Researcher: The target is a bacterial PTS EIIA type-2 domain-containing protein, or possibly one domain of it: MKIDEILKKESVIPDLAGKNKPEVIKEMAQCLKKNNIIKNDQALFETLMEREKLGSTGIGENVAIPHGKSDEVTKIITVFARSLNGVDFESLDQKPVHFVCMVIAPAHSTGQHLKVLARISRLFKNQGLREGVLKSENSDAIYSILLEEDSKFI

The starting design is a 90-residue minibinder: MSEEVREELREKIFKRLEKPAEEMYEAGIAGNIIIELAPNFEGILDNPRKYYKEFEKLVKGIPEEIREKLKEIYEEMAEEVEEAAEEEAQ

Predicted complex (target, then binder):
């Protein structure tokens, strides 16, 4: 599964306005509504916040991968966001998060999101990718770098 | 092992993990554990048994029924990777 199958260019936020976990998750859910991918961004926000309460998805190396299910999507989709200043995402290592990749799976899915989480994890273990994303001029540059690095995997 | 065989085994790992991953999600298992599960299992492709202790630590708090399914998958995939490496060395 390639990143361009699950991430639309318009679903890249080049600099998050949110400064903490609730603000960021709300902003990213609103991005999906703005792009007509979902209608009820408040319900998605609530679902994702409930999943975060089970344990933070800020897993280190400035990366967070909030995820949940929605009955408004028929396939797995993602939103990618960069924070230049860093977000308090309540990360397990207690450091700021600069890269947030939100993963939304269909309500009836049977665990297919795991493959997507694995691919995102592989991508963001690459320090060169993280540095390149931070230095990118705009959302188009961010999207291009993500797809370029992803193309190096089968 | 060839890249083609490696990718076939990777696909098999993820396919087998789909049901237990869903069970973990429905059981309310913390998101960080679910996120780390996939790269841990991918480690089998690099060295079939090297990361088993990390796997045990990762799944320690998961309900026993789900944990036993994950353990079975891990051990069977480790064996399949070992067998594939032996066949290609011949």
């Amino acid at each position: 599964m390639k990143i361009d199958e699950i991430l639309k260019k318009e679903s890249v936020i080049p600099d998050l306005a949110g400064k903490n976990k609730p603000e960021v998750i709300k902003e990213m859910a609103q991005c999906l509504k703005k792009n007509n991918i979902i209608k009820n961004d408040q319900a998605l926000f609530e679902t994702l916040m409930e999943r975060e309460k089970l344990g933070s998805t800020g897993i280190g190396e400035n990366v967070a991968i909030p995820h949940g299910k929605s009955d408004e999507v028929t396939k797995i989709i993602t939103v990618f966001a960069r924070s230049l200043n860093g977000v308090d995402f309540e990360s397990l290592d207690q450091k700021p998060v600069h890269f947030v990749c939100m993963v939304i799976a269909p309500a009836h899915s049977t665990g297919q999101h795991l493959k997507v989480l694995a691919r995102i994890s592989r991508l963001f273990k690459n320090q060169g990718l993280r540095e390149g994303v931070l230095k990118s001029e705009n959302s188009d540059a961010i999207y291009s770098i993500l797809l370029e690095e992803d193309s190096k995997f089968i | 092992m060839s890249e083609e065989v490696r990718e076939e085994l990777r696909e098999k790992i993820f396919k087998r993990l789909e049901k237990p991953a869903e069970e973990m999600y429905e059981a309310g298992i913390a998101g960080n554990i679910i996120i780390e599960l996939a790269p841990n299992f991918e480690g089998i492709l690099d060295n079939p048994r090297k990361y088993y202790k990390e796997f045990e630590k990762l799944v320690k708090g998961i309900p026993e029924e789900i944990r036993e399914k994950l353990k079975e998958i891990y051990e069977e995939m480790a064996e399949e990777v070992e067998e594939a490496a032996e066949e290609e060395a011949q």

Where does it sit?

Modeller: Its first two helices cover the target's helical stretch from Thr110 to Arg122 and a neighbouring surface that includes Arg51, Ile59, His67 and Lys69. All structures and binding changes here are computed predictions, not laboratory measurements.

Researcher: What do binder mutations Ala21→Gly, Tyr25→Phe and Gly28→Ala do?

Modeller: Predicted binding is far weaker, with no reliable placement on the target. In the starting design, Ala21 in helix 1 rests on target Leu114, and loop residue Gly28 grazes Arg51 and Leu54. Tyr25, also in helix 1, lies against target Arg51, Gly68 and Lys69 and hydrogen-bonds to the Lys69 backbone. Phenylalanine lacks its hydroxyl, which may matter.

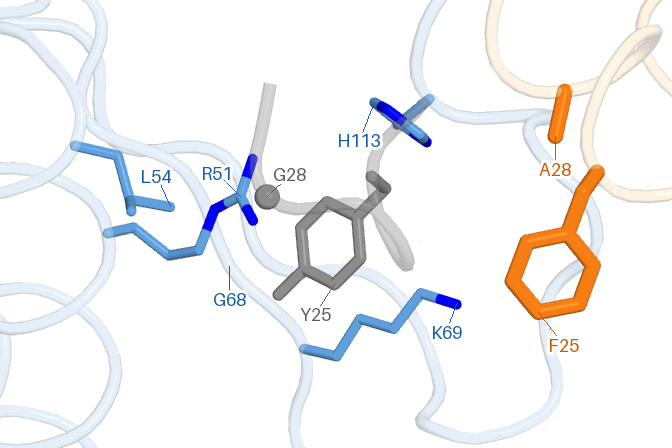
Tyr25→Phe and Gly28→Ala overlaid on the earlier pose near target Arg51, Leu54 and Lys69, with old side chains gray, new ones orange and target residues blue. Each close-up shows one of several predicted models, with close polar atoms joined by dashes; the description keeps to bonds found in a majority of the models.

Researcher: Back on the starting design, what about Glu3→Asp, Tyr25→Leu and Ile34→Met?

Modeller: This mutant ranks much worse. Asp3 and Met34 turn glancing contacts into packing on target Ile154 and Leu114 respectively, but Leu25 finds no lasting partner. Binder Glu22 also loses its salt bridge to target Lys69. Leucine probably cannot replace the long, polar-tipped ring.

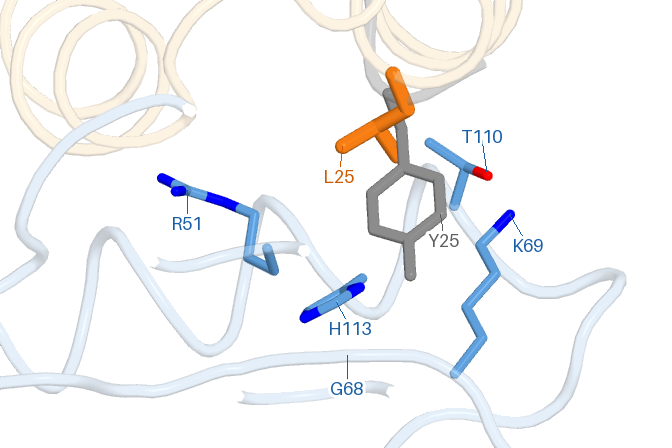
Tyr25→Leu beside target Arg51, Gly68 and Lys69.

Researcher: And Arg10→Trp, Glu18→Tyr and Tyr25→Asp?

Modeller: They are predicted to be very damaging, leaving the pose uncertain. Along helix 1, Arg10 normally sits near the like-charged target Arg122, and Glu18 meets Gly111. Any relief from repulsion seems outweighed by adding two bulky rings and removing another.

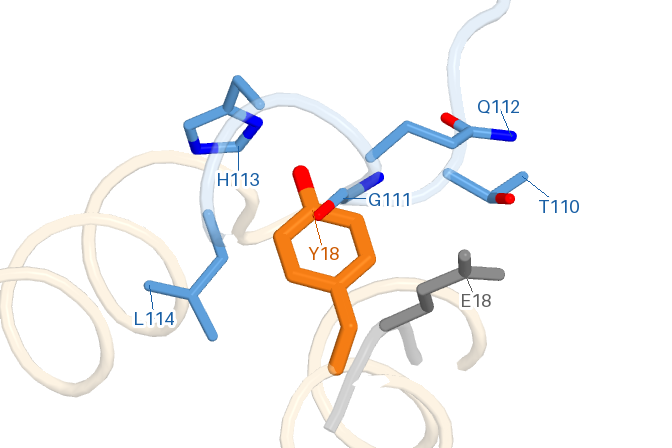
Glu18→Tyr overlaid on the earlier pose near target Thr110, Gly111 and Gln112.

Researcher: What if Tyr25→Asp comes with Phe14→Trp?

Modeller: Expect a much weaker binder, with no clear docking position. Phe14 in helix 1 lies against target Lys115 and Ala118. Tryptophan may crowd that spot, though losing Tyr25 could be enough.

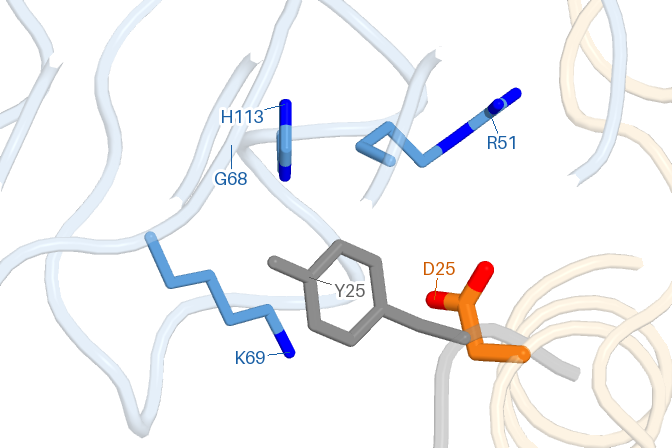
Tyr25→Asp near target Arg51, Lys69 and His113.

Researcher: How do Leu17→Glu and Ile29→Arg fare?

Modeller: Far worse in the ranking, without a dependable pose. Leu17 in helix 1 covers target Leu114, a costly place to bury charge. Loop residue Ile29 hydrogen-bonds through its backbone to target Arg51, which an arginine might repel.

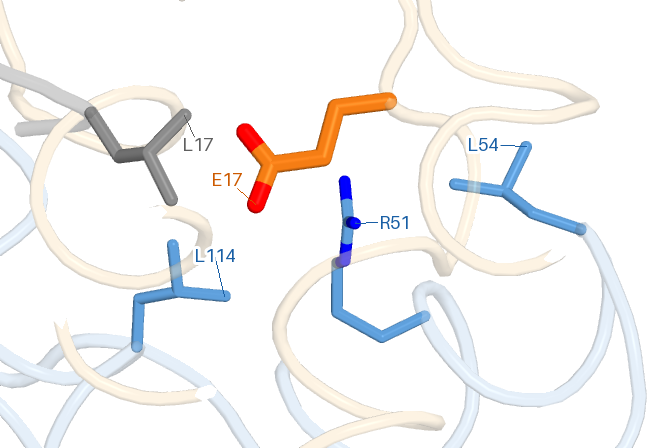
Leu17→Glu overlaid on the earlier pose, with target Arg51, Leu54 and Leu114.

Researcher: Take Arg10→Ile, Tyr25→Met and Glu36→Ile.

Modeller: Predicted binding is much weaker, and the placement is unresolved. Glu36 in helix 2 has no regular target contact to lose, and Ile10 removes a charge near target Arg122. I suspect Met25, which has neither ring nor hydroxyl.

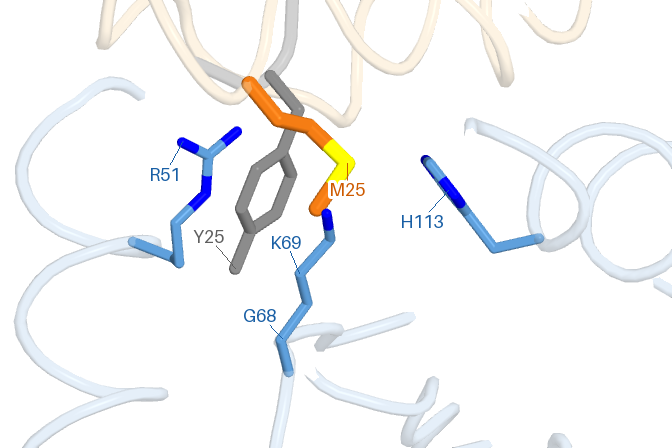
Tyr25→Met overlaid on the earlier pose near target Arg51, Lys69 and His113.

Researcher: What about Ala21→Leu with Ile35→Ala?

Modeller: The pair is predicted to be severely damaging, and no convincing complex emerges. Ile35 in helix 2 nestles among target Thr57, Ile59, Ile65, His67 and Leu117. Alanine would leave that largely hydrophobic pocket underfilled, while Leu21 may crowd target Leu114.

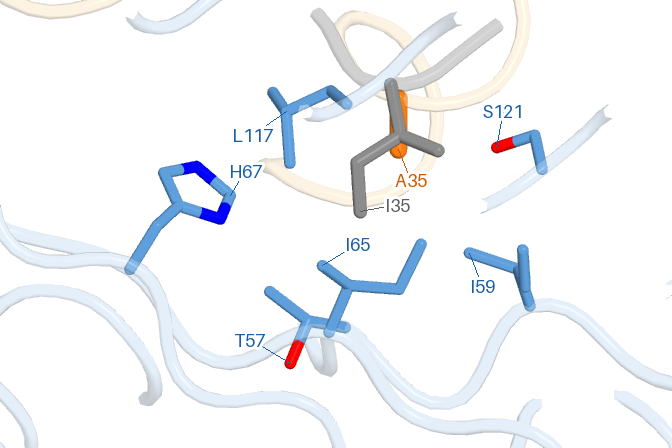
Ile35→Ala among target Thr57, Ile59, Ile65, His67 and Leu117.

Researcher: And Tyr25→Trp, Ile29→Leu and Ile35→Met?

Modeller: They rank far worse, with the binder's position in doubt. Each keeps a similar chemistry but changes shape, so the fit around target Arg51 or the Ile59 pocket may be exacting.

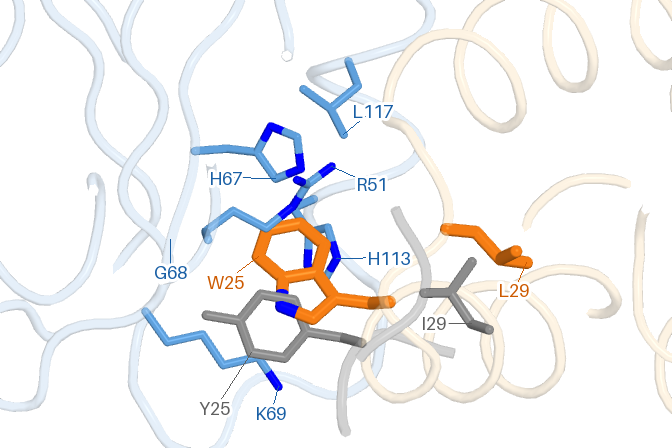
Tyr25→Trp and Ile29→Leu near target Arg51, His67 and Lys69.

Researcher: What happens with Glu18→Asp and Ala21→Thr?

Modeller: This is expected to be a far weaker binder, lacking a credible pose. Aspartate shortens the acid facing target Gly111, while threonine puts a branched, polar group against Leu114. Either could be responsible.

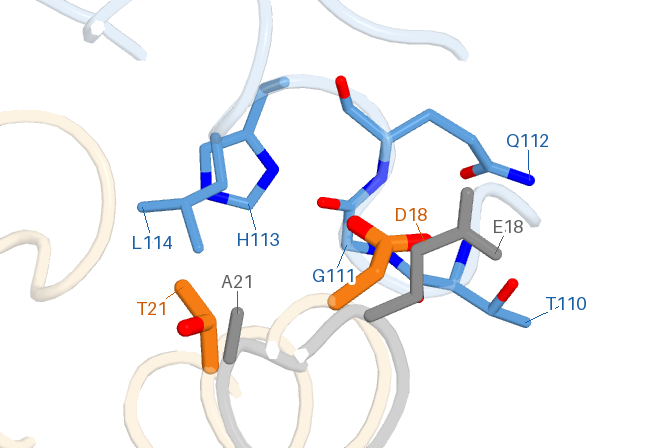
Glu18→Asp and Ala21→Thr overlaid on the earlier pose near target Thr110, Gly111 and Leu114.

Researcher: How about Glu22→Leu and Glu42→Ala?

Modeller: Predicted binding is far weaker, and the docking is uncertain. Glu22 in helix 1 pairs with target Lys69, and Glu42 in helix 2 just reaches Arg122. Removing both acids plausibly hurts against this positively charged surface.

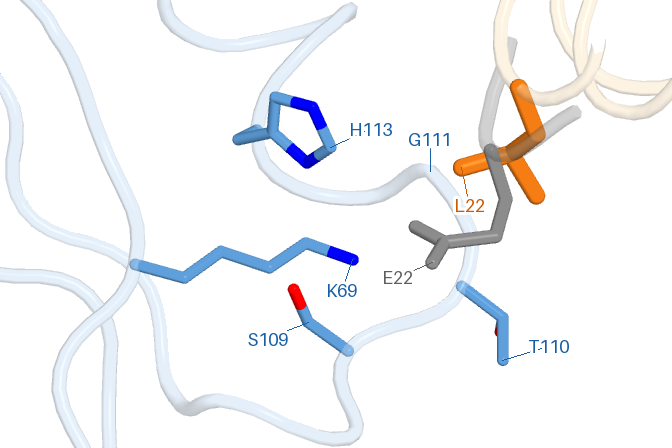
Glu22→Leu near target Lys69 and Thr110.

Researcher: And Glu18→Arg with Asn32→His?

Modeller: That mutant ranks much worse and has no trustworthy placement. Asn32 in helix 2 ordinarily touches target Leu92. Arg18 brings bulk and positive charge to the start of a target helix, where an acid usually fits better.

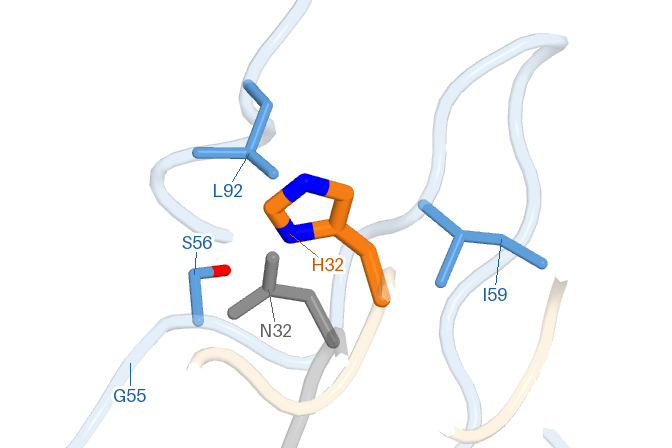
Asn32→His near target Gly55, Ile59 and Leu92.

Researcher: What do Glu22→Lys, Tyr25→Asp and Ile34→Met give?

Modeller: Weaker predicted binding, though the drop is less severe. Lys22 still touches target Thr110 but loses the Lys69 salt bridge. Asp25 forms salt bridges with target Arg51 and Lys69, and Met34 rests on Leu114. These apparently cannot repay the lost ring and acid, so the starting design remains the working design.

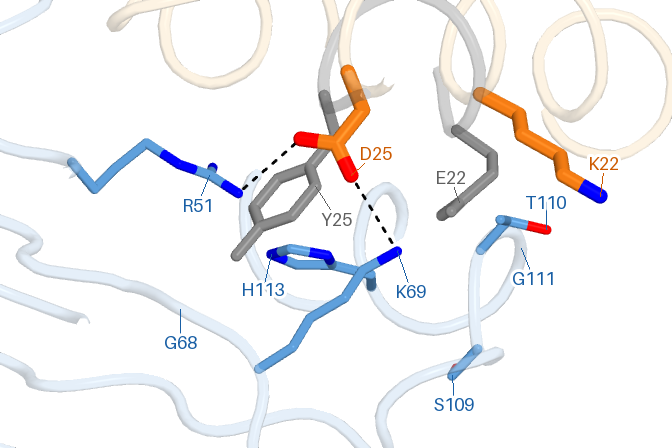
Tyr25→Asp and Glu22→Lys near target Arg51, Lys69 and Thr110.

Researcher: What about Leu17→Lys and Glu42→Asp?

Modeller: They are predicted to be highly damaging, and the binder docks differently. Lys17 leaves target Leu114 and only brushes Leu92 and Gln94, while Asp42 holds no contact. As with glutamate, charge at 17 seems ill-suited to covering a leucine.

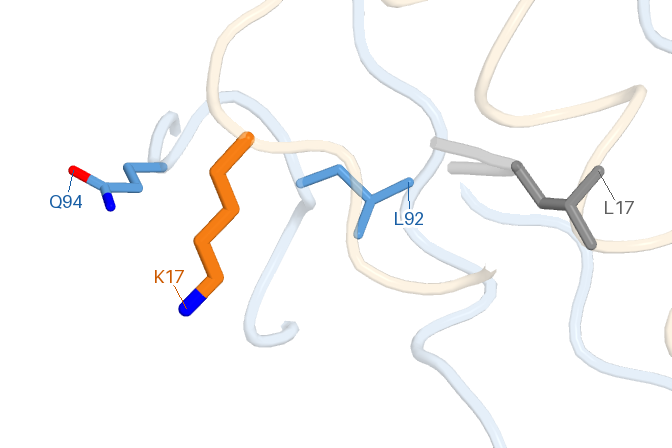
Leu17→Lys near target Leu92 and Gln94, with the old binder overlaid on the new pose.

Researcher: And Arg6→Ile, Ala30→Pro and Asn32→Arg?

Modeller: Predicted binding is stronger, and this becomes the working design. Ile6 in helix 1 packs against target Ile154, where arginine had no stable contact. Pro30 settles on target Leu54, which alanine only skimmed, and may stiffen the loop. Arg32 keeps the Leu92 contact. Binder Arg10 and Glu11 gain hydrogen bonds to the target's Ile154 backbone and Gln112 respectively, although Tyr25 loses its bonds with Arg51 and Lys69. Added hydrophobic contact may explain the gain, but no mutation is isolated.

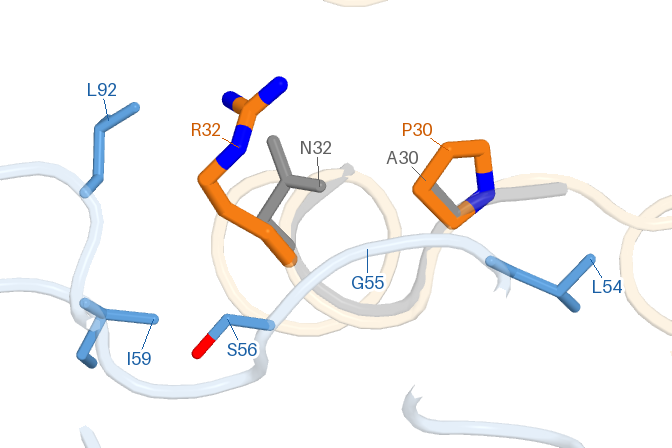
Asn32→Arg and Ala30→Pro near target Leu54, Gly55 and Leu92.

Researcher: On that design, what do Glu18→Asp and Ala21→Gly do?

Modeller: The mutant ranks better, so both are carried forward. Glu18 in that design hydrogen-bonds to the target backbone at Thr110 and Gly111, and Asp18 keeps the Gly111 bond. Gly21 only grazes Thr110 and Leu114, where alanine packed. Binder Tyr25 gains hydrogen bonds to target His67 and His113, perhaps because smaller neighbours let it settle. Both mutations appeared in worse-ranking mutants, so context evidently matters.

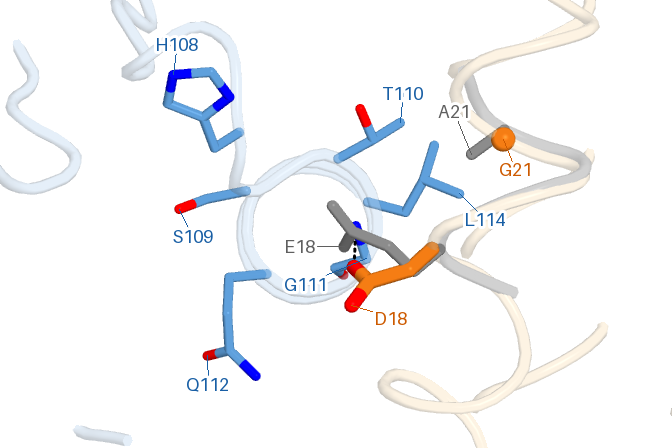
Glu18→Asp and Ala21→Gly near target Thr110, Gly111 and Leu114.

Researcher: What about adding Pro39→Ala and Glu42→Asp?

Modeller: That is predicted to be advantageous, and both join the working design. Ala39 in helix 2 touches target Ala118 and Ser121 more lightly than proline. Asp42 keeps the Arg122 salt bridge that Glu42 makes by this stage, and adds packing on Ala118. Shorter reach or a more regular helix could help. Asp42's earlier poor showing may therefore reflect its partner, Lys17.

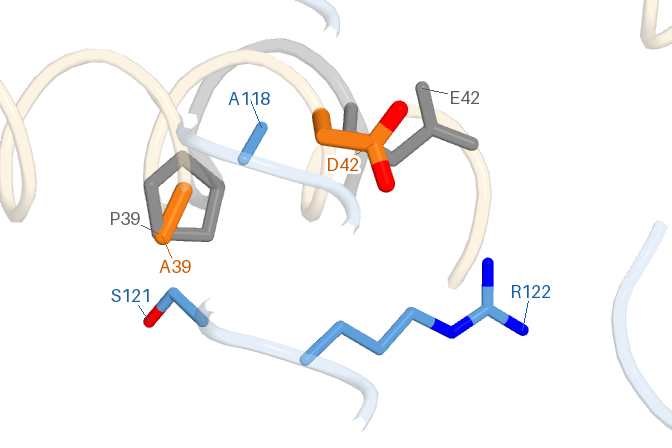
Glu42→Asp and Pro39→Ala beside target Ala118, Ser121 and Arg122.

Researcher: And Phe14→Leu with Asp18→Gln?

Modeller: Expect a much weaker binder than the working design. Phe14 spans target Leu114 and Lys115, whereas leucine reaches only Lys115. Asp18, modelled here bonding to the target backbone at both Thr110 and Gly111, gives way to a glutamine that hardly touches them. Binder Glu22 regains its Lys69 salt bridge, but Tyr25 loses its His67 bond. The ring, the acid or both seem important.

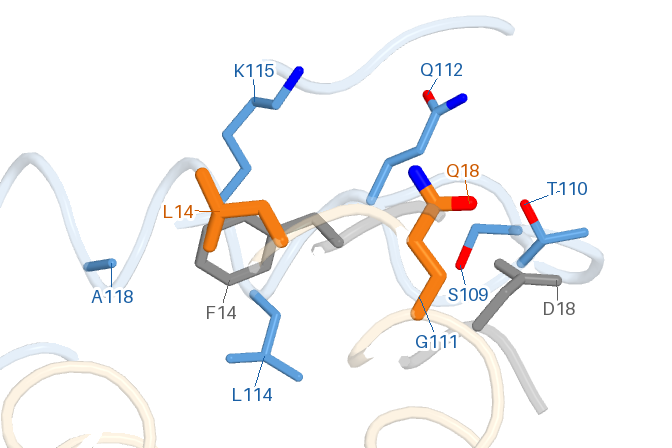
Asp18→Gln and Phe14→Leu near target Thr110, Gly111, Leu114 and Lys115.

Researcher: How do Ile29→Asn and Pro30→Ala fare?

Modeller: They rank far worse, with no well-defined complex. Asparagine could in principle keep the backbone bond to target Arg51, and earlier designs dock with Ala30, so contacts alone don't explain it. The loop's shape may change.

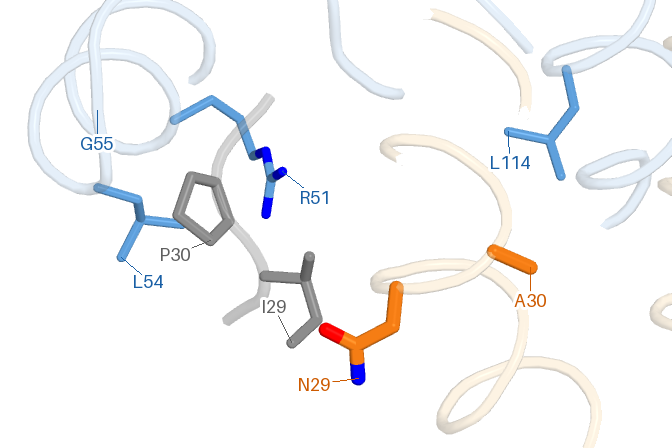
Ile29→Asn and Pro30→Ala overlaid on the earlier pose near target Arg51 and Leu54.

Researcher: Which design comes out best overall?

Modeller: The one combining Arg6→Ile, Glu18→Asp, Ala21→Gly, Ala30→Pro, Asn32→Arg, Pro39→Ala and Glu42→Asp. It ranks far better than the start and has a confidently predicted interface: MSEEVIEELREKIFKRLDKPGEEMYEAGIPGRIIIELAANFDGILDNPRKYYKEFEKLVKGIPEEIREKLKEIYEEMAEEVEEAAEEEAQ

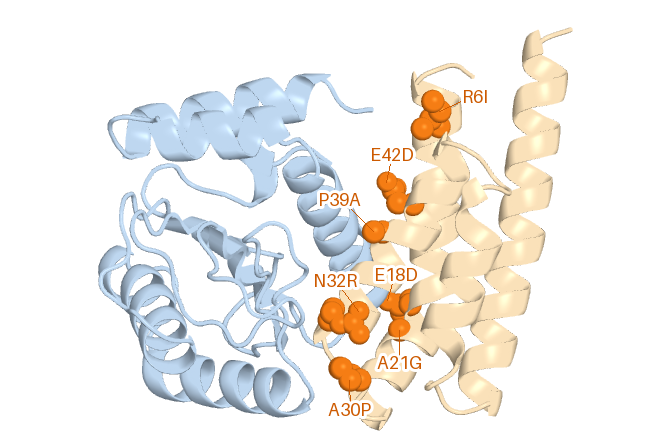
The final complex, with the target pale blue, the binder pale orange and side chains that differ from the start as orange spheres.

Researcher: So what does this target want from a binder?

Modeller: The predictions favor a hydrophobic centre, with binder Ile35 in the target's Ile59 pocket and Phe14, Leu17 and Ala38 around target Leu114. They favor Tyr25, whose ring packs among target Arg51, His67 and Lys69 while it hydrogen-bonds to His67 and His113. Every mutant replacing it ranks worse, though none changes it alone.

At the edges, they favor short acids at binder 18 and 42, facing the target's Thr110–Gly111 backbone and Arg122, and Glu11 paired with target Lys115. Binder Ile6 covers target Ile154, Ile29 and Pro30 hold the loop against Arg51 and Leu54, and Arg32 rests on Leu92.

They argue against charge at binder 17, anything larger than alanine at 21, losing the acids at 18 or 22, and reshaping 14, 29 or 35. Since the mutations come in groups, each preference remains an inference.